The target is an anti-restriction nuclease from Caudoviricetes.

Target sequence: MFKDYPAQPGVSLDTIPAICLKTWDNIRVQRKIVCAANVFRLIDDEKIVIPASRHYSKIMGGLAKMLKEKGIIQTNIVAGDNQGFIDQFDDYHTREDAFIIAQHSGQPFDAERNGHNRELFSEGLY

Starting binder: GRIAIEFEKEDFPEFPAVESVINDVKDSPDENGLYPVSASILYPPNNVSRTRERLMFAKSPSPEGVKEAVKETLEEILN

Predicted structure:
């Protein structure tokens, strides 16, 4: 049978969406959102994920600009599904998927600061 | 789709604390005819900058329309 590790005591992992679970062998761990992340495209069109406290914090903006100026990434400004979040496994999720994950994890969530009913913003968490 | 629009310090002379604003703009309108914008606002002070992410709604997805939404948001959070 499964060995379950919910994010909150007493939560059944059978009752939450599959996107909320990291599963391998007989182990299921509920995901938690850790922080914002951007997806950048290298010049060969491969993707890299870079996390930061917010999608364009000073650290993120500075690093992305430097990588662009050095010819490593195609553009330092990304949008859409390329602005998302990582979980505790370093797995990348879009704002929509991260919203679902955060809604089920029991993490503190501020709907007014988040401002969107289907997409996660970092202000919704911190 | 979505498009990215960047503003620099010089775009907001009435808000000298702002260093940059990077906007993730949806190019199709919502139910109210407005364009959702995810703004990342980098602002003061000195070498210890703060970033705020704000959902905004622009009247058009153009740089001009997004800039007006940014100005309204800056009035709210900085003034």
């Amino acid at each position: 049978m499964f060995k379950d590790y919910p994010a909150q005591p007493g939560v059944s992992l059978d009752t939450i969406p599959a996107i909320c679970l990291k599963t391998w062998d007989n182990i299921r761990v509920q995901r938690k959102i850790v922080c914002a992340a951007n997806v950048f495209r290298l010049i060969d069109d491969e993707k890299i994920v870079i996390p930061a406290s917010r999608h364009y914090s000073k650290i993120m903006g500075g690093l992305a600009k430097m990588l662009k100026e050095k010819g490593i990434i195609q553009t330092n400004i990304v949008a859409g599904d390329n602005q998302g979040f990582i979980d505790q496994f370093d797995d990348y999720h879009t704002r929509e998927d991260a919203f679902i994950i955060a809604q089920h994890s029991g993490q503190p969530f501020d709907a007014e600061r988040n401002g969107h009913n289907r997409e996660l913003f970092s202000e919704g968490l911190y | 789709g979505r498009i990215a629009i960047e503003f620099e310090k010089e775009d907001f002379p009435e808000f000298p604390a702002v260093e940059s604003v990077i906007n993730d703009v949806k190019d199709s309108p919502d139910e109210n005819g407005l364009y959702p914008v995810s703004a990342s606002i980098l602002y003061p002070p000195n070498n210890v900058s703060r970033t705020r992410e704000r959902l905004m709604f622009a009247k058009s997805p153009s740089p001009e329309g997004v800039k007006e939404a940014v100005k309204e948001t800056l009035e709210e959070i900085l003034n």

All structures and binding effects described here come from computational prediction, not from laboratory measurement.

## Trial 1

Q: The binder takes Arg2→Met, Ile22→Met, Glu53→Asp and Leu55→Arg. On the target, Arg2 touches Gly80, Ile22 meets Tyr56, Glu53 hydrogen-bonds to His55, Ser122 and Glu123, and Leu55 rests against Gly115, His116 and Phe121. Would these mutations hurt its grip?

A: Yes, predicted binding weakens, and the variant cannot be placed reliably. Aspartate may be too short for Glu53's bonds, but any of the mutations could be responsible. The start remains the incumbent, the best design so far.

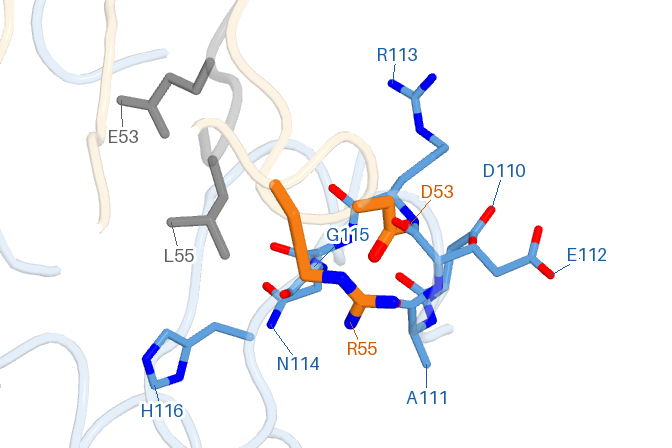
Glu53→Asp and Leu55→Arg, overlaid on the earlier pose near target Arg113 to His116, with old side chains gray, new ones orange and target residues blue. Dashes in these pictures mark polar contacts in a single prediction; the text goes by what most predictions agree on, which may be fewer bonds.

## Trial 2

Q: Binder Arg2, Ile22 and Leu55 have those same partners, while Asn23 has none. Give me a call on Arg2→Trp, Ile22→Val, Asn23→Ala and Leu55→Pro: keep or cut?

A: Cut; modelled binding worsens. With no dependable structure, the cause stays open.

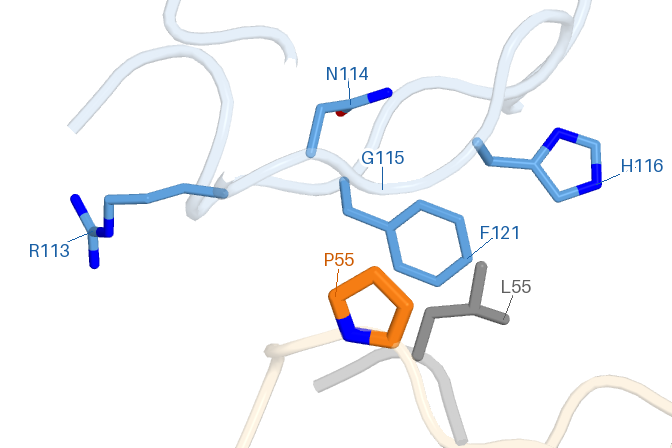
Leu55→Pro beside target Gly115, His116 and Phe121.

## Trial 3

Q: Binder Ile22, in the second strand, touches target Tyr56; Pro36 and loop residue Pro44 make no steady contact. What do Ile22→Val, Pro36→Arg and Pro44→His do to engagement?

A: Engagement is predicted to strengthen, making this the incumbent. On the target, Val22 meets both Tyr56 and Ile77, Arg36 forms a salt bridge with Glu119, and His44 grazes Lys58. Binder Glu8 and Arg52 also pair with target Lys65 and Glu123, while binder Ser49 leaves Lys58. Better charge pairing plausibly helps, though credit is shared.

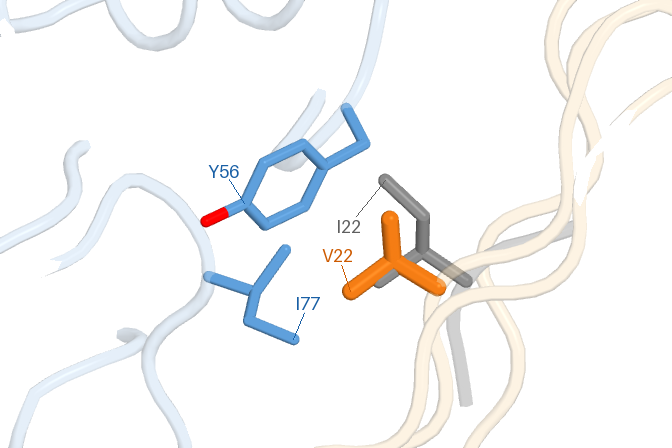
Ile22→Val beside target Tyr56 and Ile77.

## Trial 4

Q: Binder Arg2 and Glu6, in the first strand, touch target Gly80 and Ile77. Binder Glu53 now adds a salt bridge with target Arg95 to its hydrogen bonds. Do Arg2→Glu, Glu6→Asp and Glu53→Asn strengthen the hold?

A: No, computed binding gets much weaker, and no credible complex emerges. Neutral asparagine cannot form that salt bridge, which may contribute. The incumbent stays.

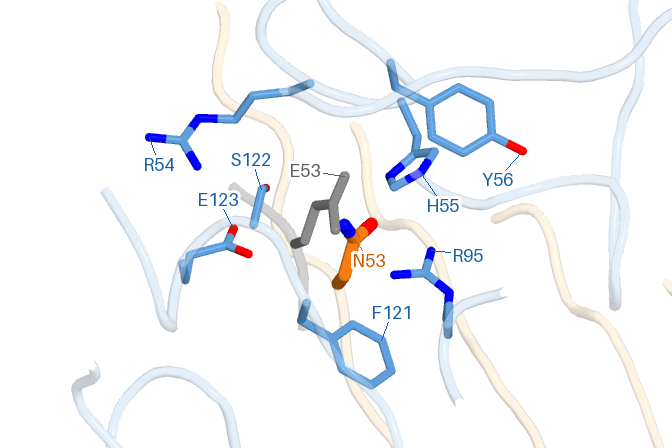
Glu53→Asn near target His55, Arg95, Ser122 and Glu123.

## Trial 5

Q: Binder Ile3, in the first strand, only brushes target Ala79. Would Ile3→Arg hurt the grip?

A: No, it is predicted to improve it, and Arg3 joins the incumbent. It brushes Ala79 just as lightly, so the contacts do not explain the gain.

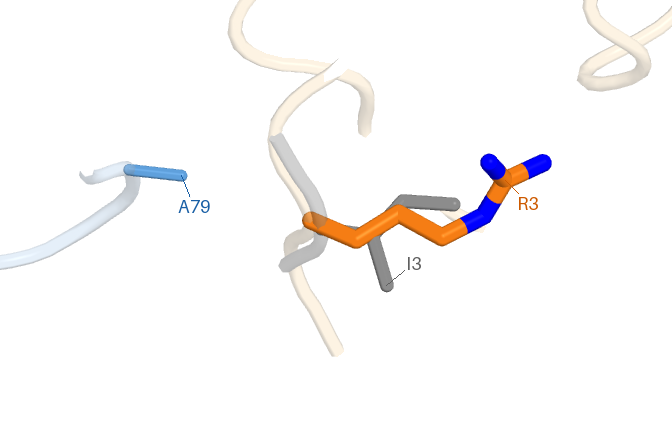
Ile3→Arg beside target Ala79.

## Trial 6

Q: Binder Leu55, in the fourth strand, now lightly touches target Gly115 and His116. Keep Leu55→Pro, cut it, or call it indifferent?

A: Cut; predicted binding worsens. Pro55 settles against target Gly115 and Phe121, but binder Ala4 loses target Val78. Proline restricts the backbone and may shift the sheet, at a cost that could depend on its neighbours.

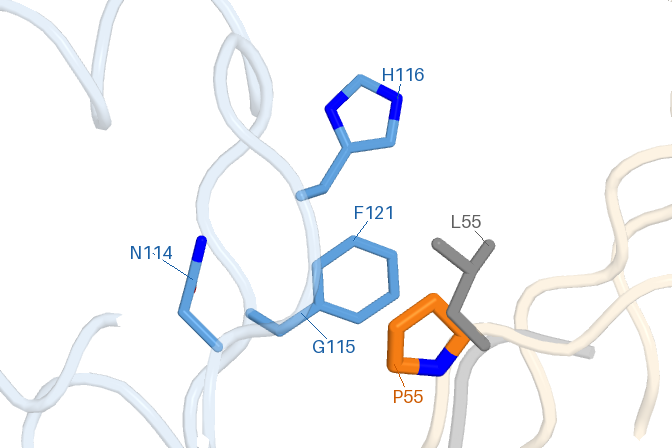
Leu55→Pro near target Gly115, His116 and Phe121.

## Trial 7

Q: Binder Arg2 touches target Gly80, and both it and binder Arg36 form salt bridges with target Glu119. Predict the consequence of Arg2→Trp and Arg36→Pro.

A: Probably far weaker engagement, with the binder's position uncertain. The pair strips Glu119 of these positive partners, a likely reason for the loss. Neither mutation is kept.

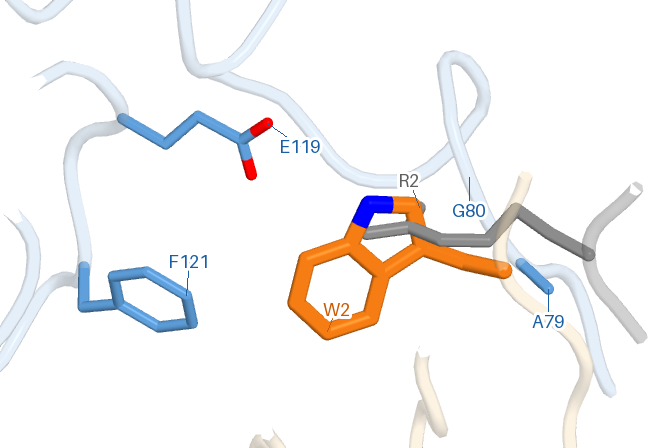
Arg2→Trp near target Ala79, Gly80 and Glu119.

## Trial 8

Q: Binder Asp24, in the second strand, lies against target Ala79 and hydrogen-bonds to the backbone of Gly80. Does Asp24→Leu strengthen the hold?

A: No, predicted binding falls sharply and the modelled placement becomes unreliable. Leucine's side chain cannot hydrogen-bond, so this lone mutation suggests that the site needs a polar partner. Asp24 stays.

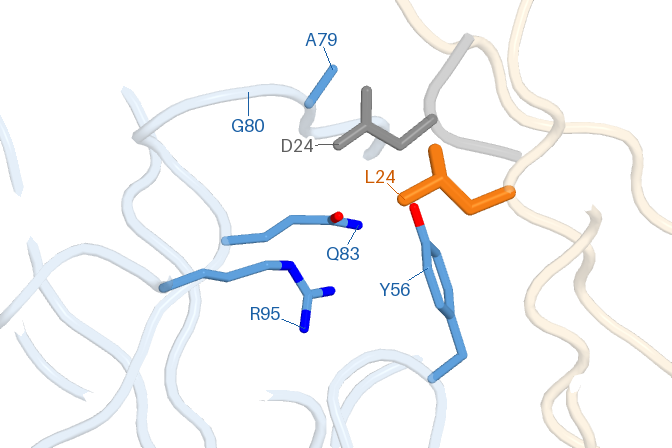
Asp24→Leu near target Ala79, Gly80 and Gln83.

## Trial 9

Q: In the binder's third strand, Ser38 touches target Phe121 and Leu42 touches target Lys58. Binder Glu53 retains its polar network. Would Ser38→Ile, Leu42→Tyr and Glu53→His hurt the grip?

A: Yes, badly, according to the prediction, which finds no convincing arrangement. Histidine lacks the negative charge that suits target Arg95, though the other mutations may also matter. All are dropped.

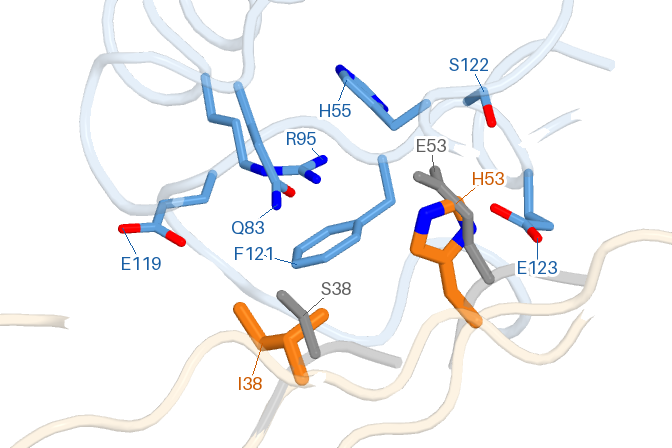
Glu53→His and Ser38→Ile near target His55, Arg95 and Phe121.

## Trial 10

Q: Binder Arg52, in the fourth strand, forms a salt bridge with target Glu123; Leu74, in the helix, has no steady target contact. What is your call on Arg52→Gln and Leu74→Val?

A: Keep; predicted binding improves, giving a new incumbent. Gln52 only grazes Glu123, and Val74 makes no steady contact. The salt bridge appears dispensable, but the contacts do not explain the improvement.

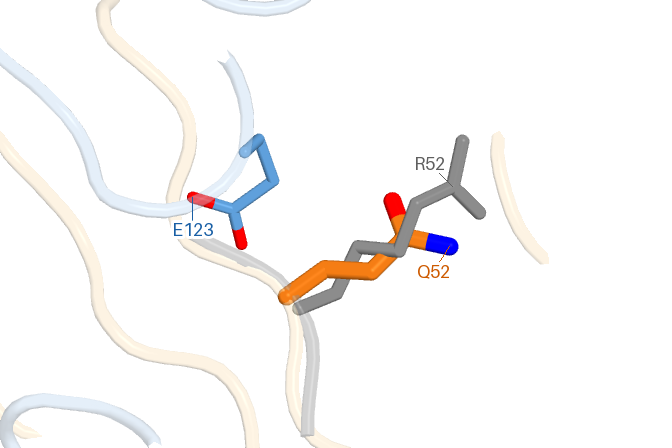
Arg52→Gln beside target Glu123.

## Trial 11

Q: Binder Leu55 now rests on target His116, while Glu75, in the helix, has no regular target partner. Predict the consequence of Leu55→Pro and Glu75→Lys.

A: Probably much weaker engagement, without a trustworthy structure. Proline was already unfavorable alone, and the charge reversal's share is unknown. The incumbent stands.

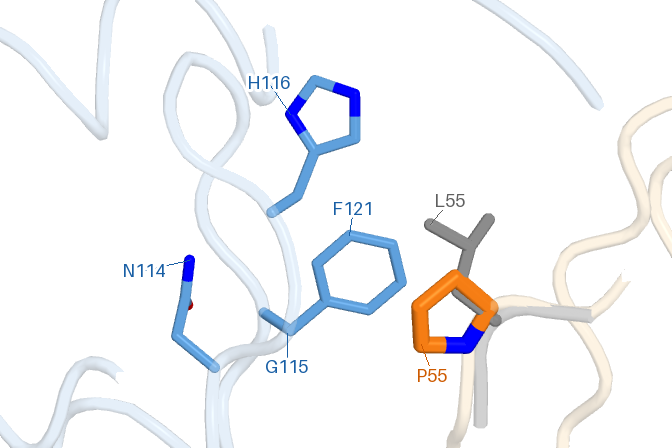
Leu55→Pro, overlaid on the earlier pose near target Gly115, His116 and Phe121.

## Trial 12

Q: Binder Arg2, Ser38 and Leu55 touch target Gly80, Phe121 and His116 respectively; binder Asn23 has no partner. Do Arg2→Trp, Asn23→Ala, Ser38→Arg and Leu55→Pro strengthen the hold?

A: Yes, predicted binding strengthens, and all enter the incumbent. On the target, Trp2 covers Ala79 and Gly80, and Pro55 meets Gly115 and Phe121. Arg38 forms a salt bridge with Glu119 and lies against Phe121 and Arg95, despite sharing the latter's charge. Ala23 makes no contact. Binder Arg36 gains a hydrogen bond to target His116, while binder Ala4 loses target Val78.

Trp2 and Pro55 both appeared in losing variants, so context seems to matter. Here Arg36 and Arg38 both serve Glu119, perhaps freeing position 2 for an aromatic ring.

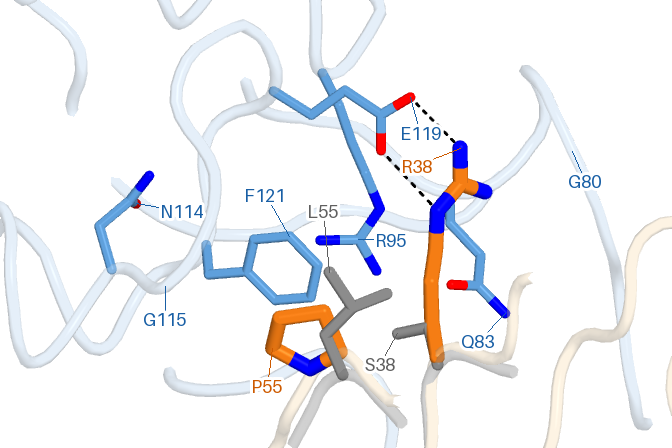
Ser38→Arg and Leu55→Pro near target Arg95, Gly115, Glu119 and Phe121.

## Trial 13

Q: Binder Trp2 covers target Ala79 and Gly80, Ala4 and Val22 flank target Ile77, and Pro55 meets target Gly115 and Phe121. Val22 also touches target Tyr56. Would Trp2→Arg, Ala4→Val, Val22→Ile and Pro55→Glu hurt the grip?

A: Yes, modelled binding weakens greatly, so the incumbent stays. On the target, Arg2 only skims Gly80, Val4 keeps Ile77, and Ile22 retains just Tyr56. Glu55 touches His116 and Phe121 but sits near the like-charged Glu119. Binder Glu6 and Arg36 lose target Lys65 and His116. Poorer packing and repulsion may both contribute.

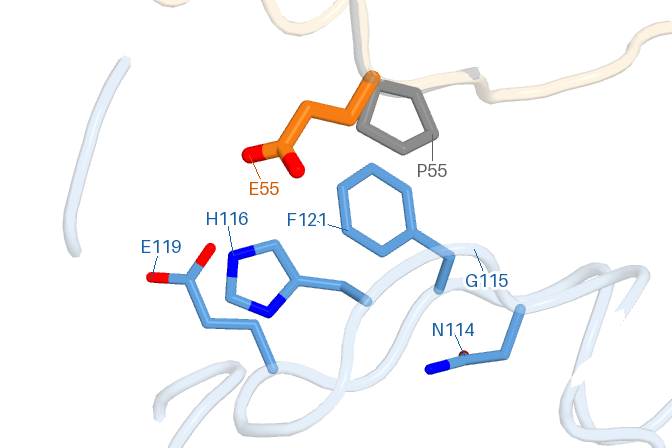
Pro55→Glu near target His116, Glu119 and Phe121.

## Trial 14

Q: Binder Arg36 and Arg38 pair with target Glu119, Gln52 grazes target Glu123, and loop residue Pro45 has no partner. Keep or cut Arg36→Ala, Arg38→Ser, Pro45→Ile and Gln52→Arg?

A: Cut; computed binding worsens. Ala36 and Ile45 make no steady contact, and Ser38 touches only target Phe121. Arg52 regains target Glu123 but approaches the positive Arg113, while binder Glu53 gains a hydrogen bond to target Ser122. These gains apparently cannot replace the bridges to Glu119.

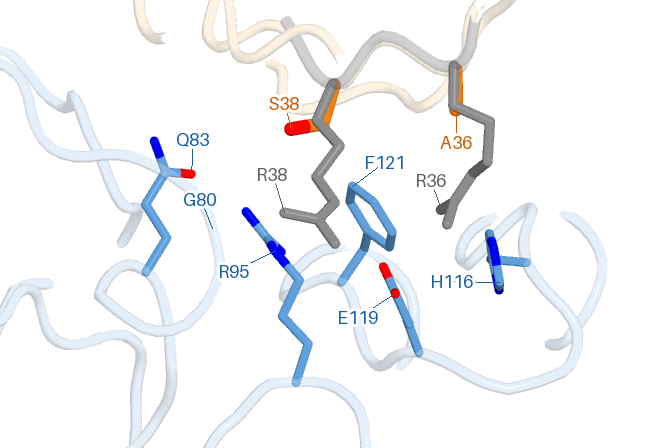
Arg38→Ser and Arg36→Ala near target His116, Glu119 and Phe121.

## Trial 15

Q: Binder Glu6 pairs with target Lys65, Glu19 brushes target Lys58, Arg38 pairs with target Glu119, and Pro55 meets target Gly115 and Phe121. What follows from Glu6→Ile, Glu19→Lys, Arg38→Lys and Pro55→Lys?

A: Probably far weaker engagement, with no reliable placement. Removing acids near target lysines while adding positive charge may spoil the electrostatic match. None is kept.

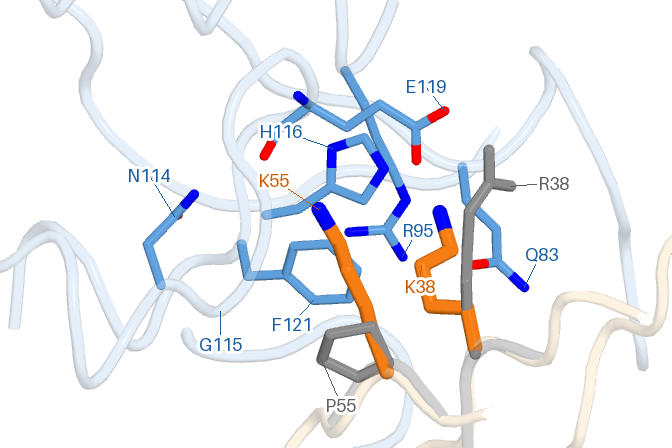
Arg38→Lys and Pro55→Lys, overlaid on the earlier pose near target Arg95, Glu119 and Phe121.

## Trial 16

Q: Binder Glu8, in a loop, now only brushes target Lys65. Does Glu8→Ile strengthen the hold?

A: No, predicted binding stays roughly where it was, as does the incumbent. Ile8 makes no steady contact, and binder Asp24 picks up target Gln83. Glu8 seems peripheral, perhaps because binder Glu6 already pairs with Lys65.

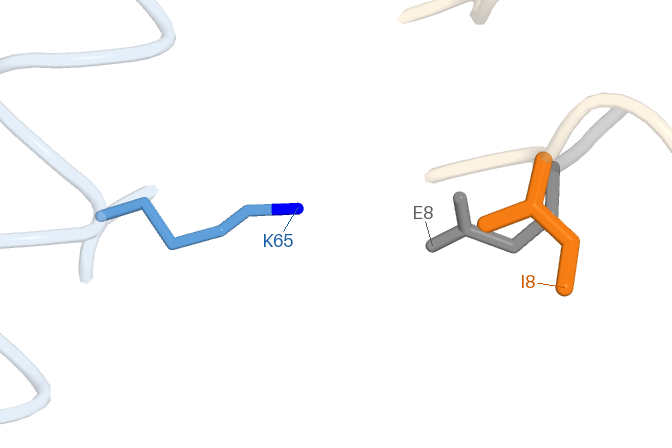
Glu8→Ile near target Lys65.

## Trial 17

Q: Binder Arg3 brushes target Ala79, Thr51 rests against target Arg54 and Ser57, and Glu53 bonds with target His55, Arg95 and Glu123. Would Arg3→Glu, Thr51→Ile and Glu53→Lys hurt the grip?

A: Yes, predicted binding drops steeply, leaving no dependable complex. Lys53 would face the positive Arg95, a plausible cause, though the earlier gain from Arg3 may also be lost. The incumbent stays.

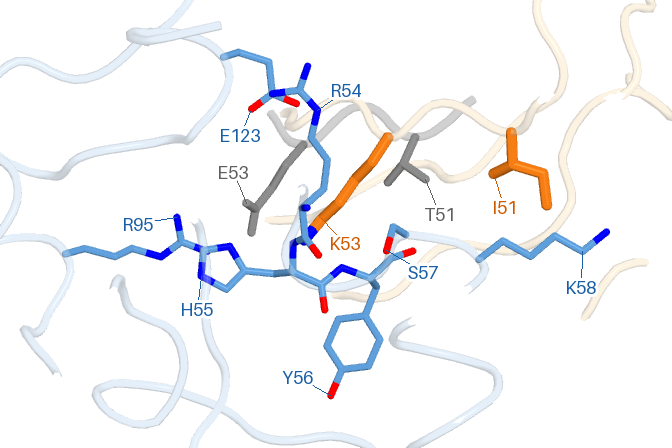
Glu53→Lys and Thr51→Ile, overlaid on the earlier pose near target Arg54, His55, Ser57 and Arg95.

## What the predictions favor

The best design comes from trial 12 and carries forward the mutations of trials 3, 5 and 10. Its interface is modelled with confidence, and its predicted binding is far better than the start's.

Final binder: GWRAIEFEKEDFPEFPAVESVVADVKDSPDENGLYRVRASILYHPNNVSRTQERPMFAKSPSPEGVKEAVKETVEEILN

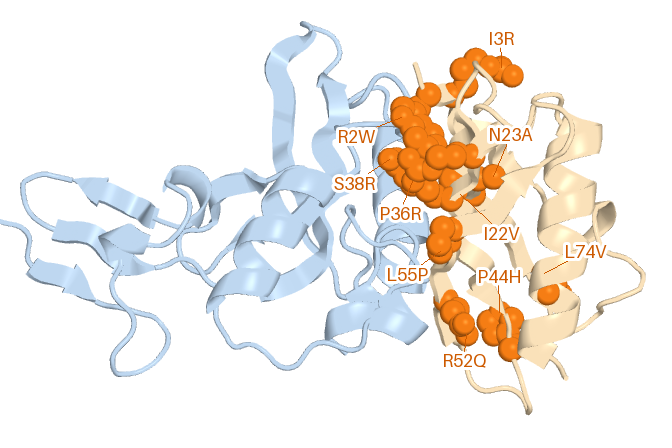
The final complex, with the target pale blue, the binder pale orange and side chains that differ from the start as orange spheres.

The predictions favor a sheet that matches the target's charges and backbone. Binder Asp24, which hydrogen-bonds to target Gly80, has direct support from a lone mutation. Binder Glu53 supplies a long acidic side chain for target His55 and Arg95; every variant replacing it fares worse, though always alongside other mutations. Arginines at binder positions 36 and 38 suit target Glu119, and binder Glu6 suits target Lys65.

Around these, compact binder residues Ala4, Val22 and Ser40 fit the target's Tyr56 and Ile77 patch, while binder Leu42 and Thr51 meet the stretch from target Arg54 to Lys58. Binder Arg3 helps for unclear reasons. Trp2 over target Ala79 and Gly80, and Pro55 against target Gly115 and Phe121, are favored only in combination with Ala23 and Arg38.

The predictions argue against leucine at binder position 24, replacing Glu53, or leaving target Glu119 without a positive partner. More tentatively, they discourage a charged side chain at binder position 55, or proline introduced there alone.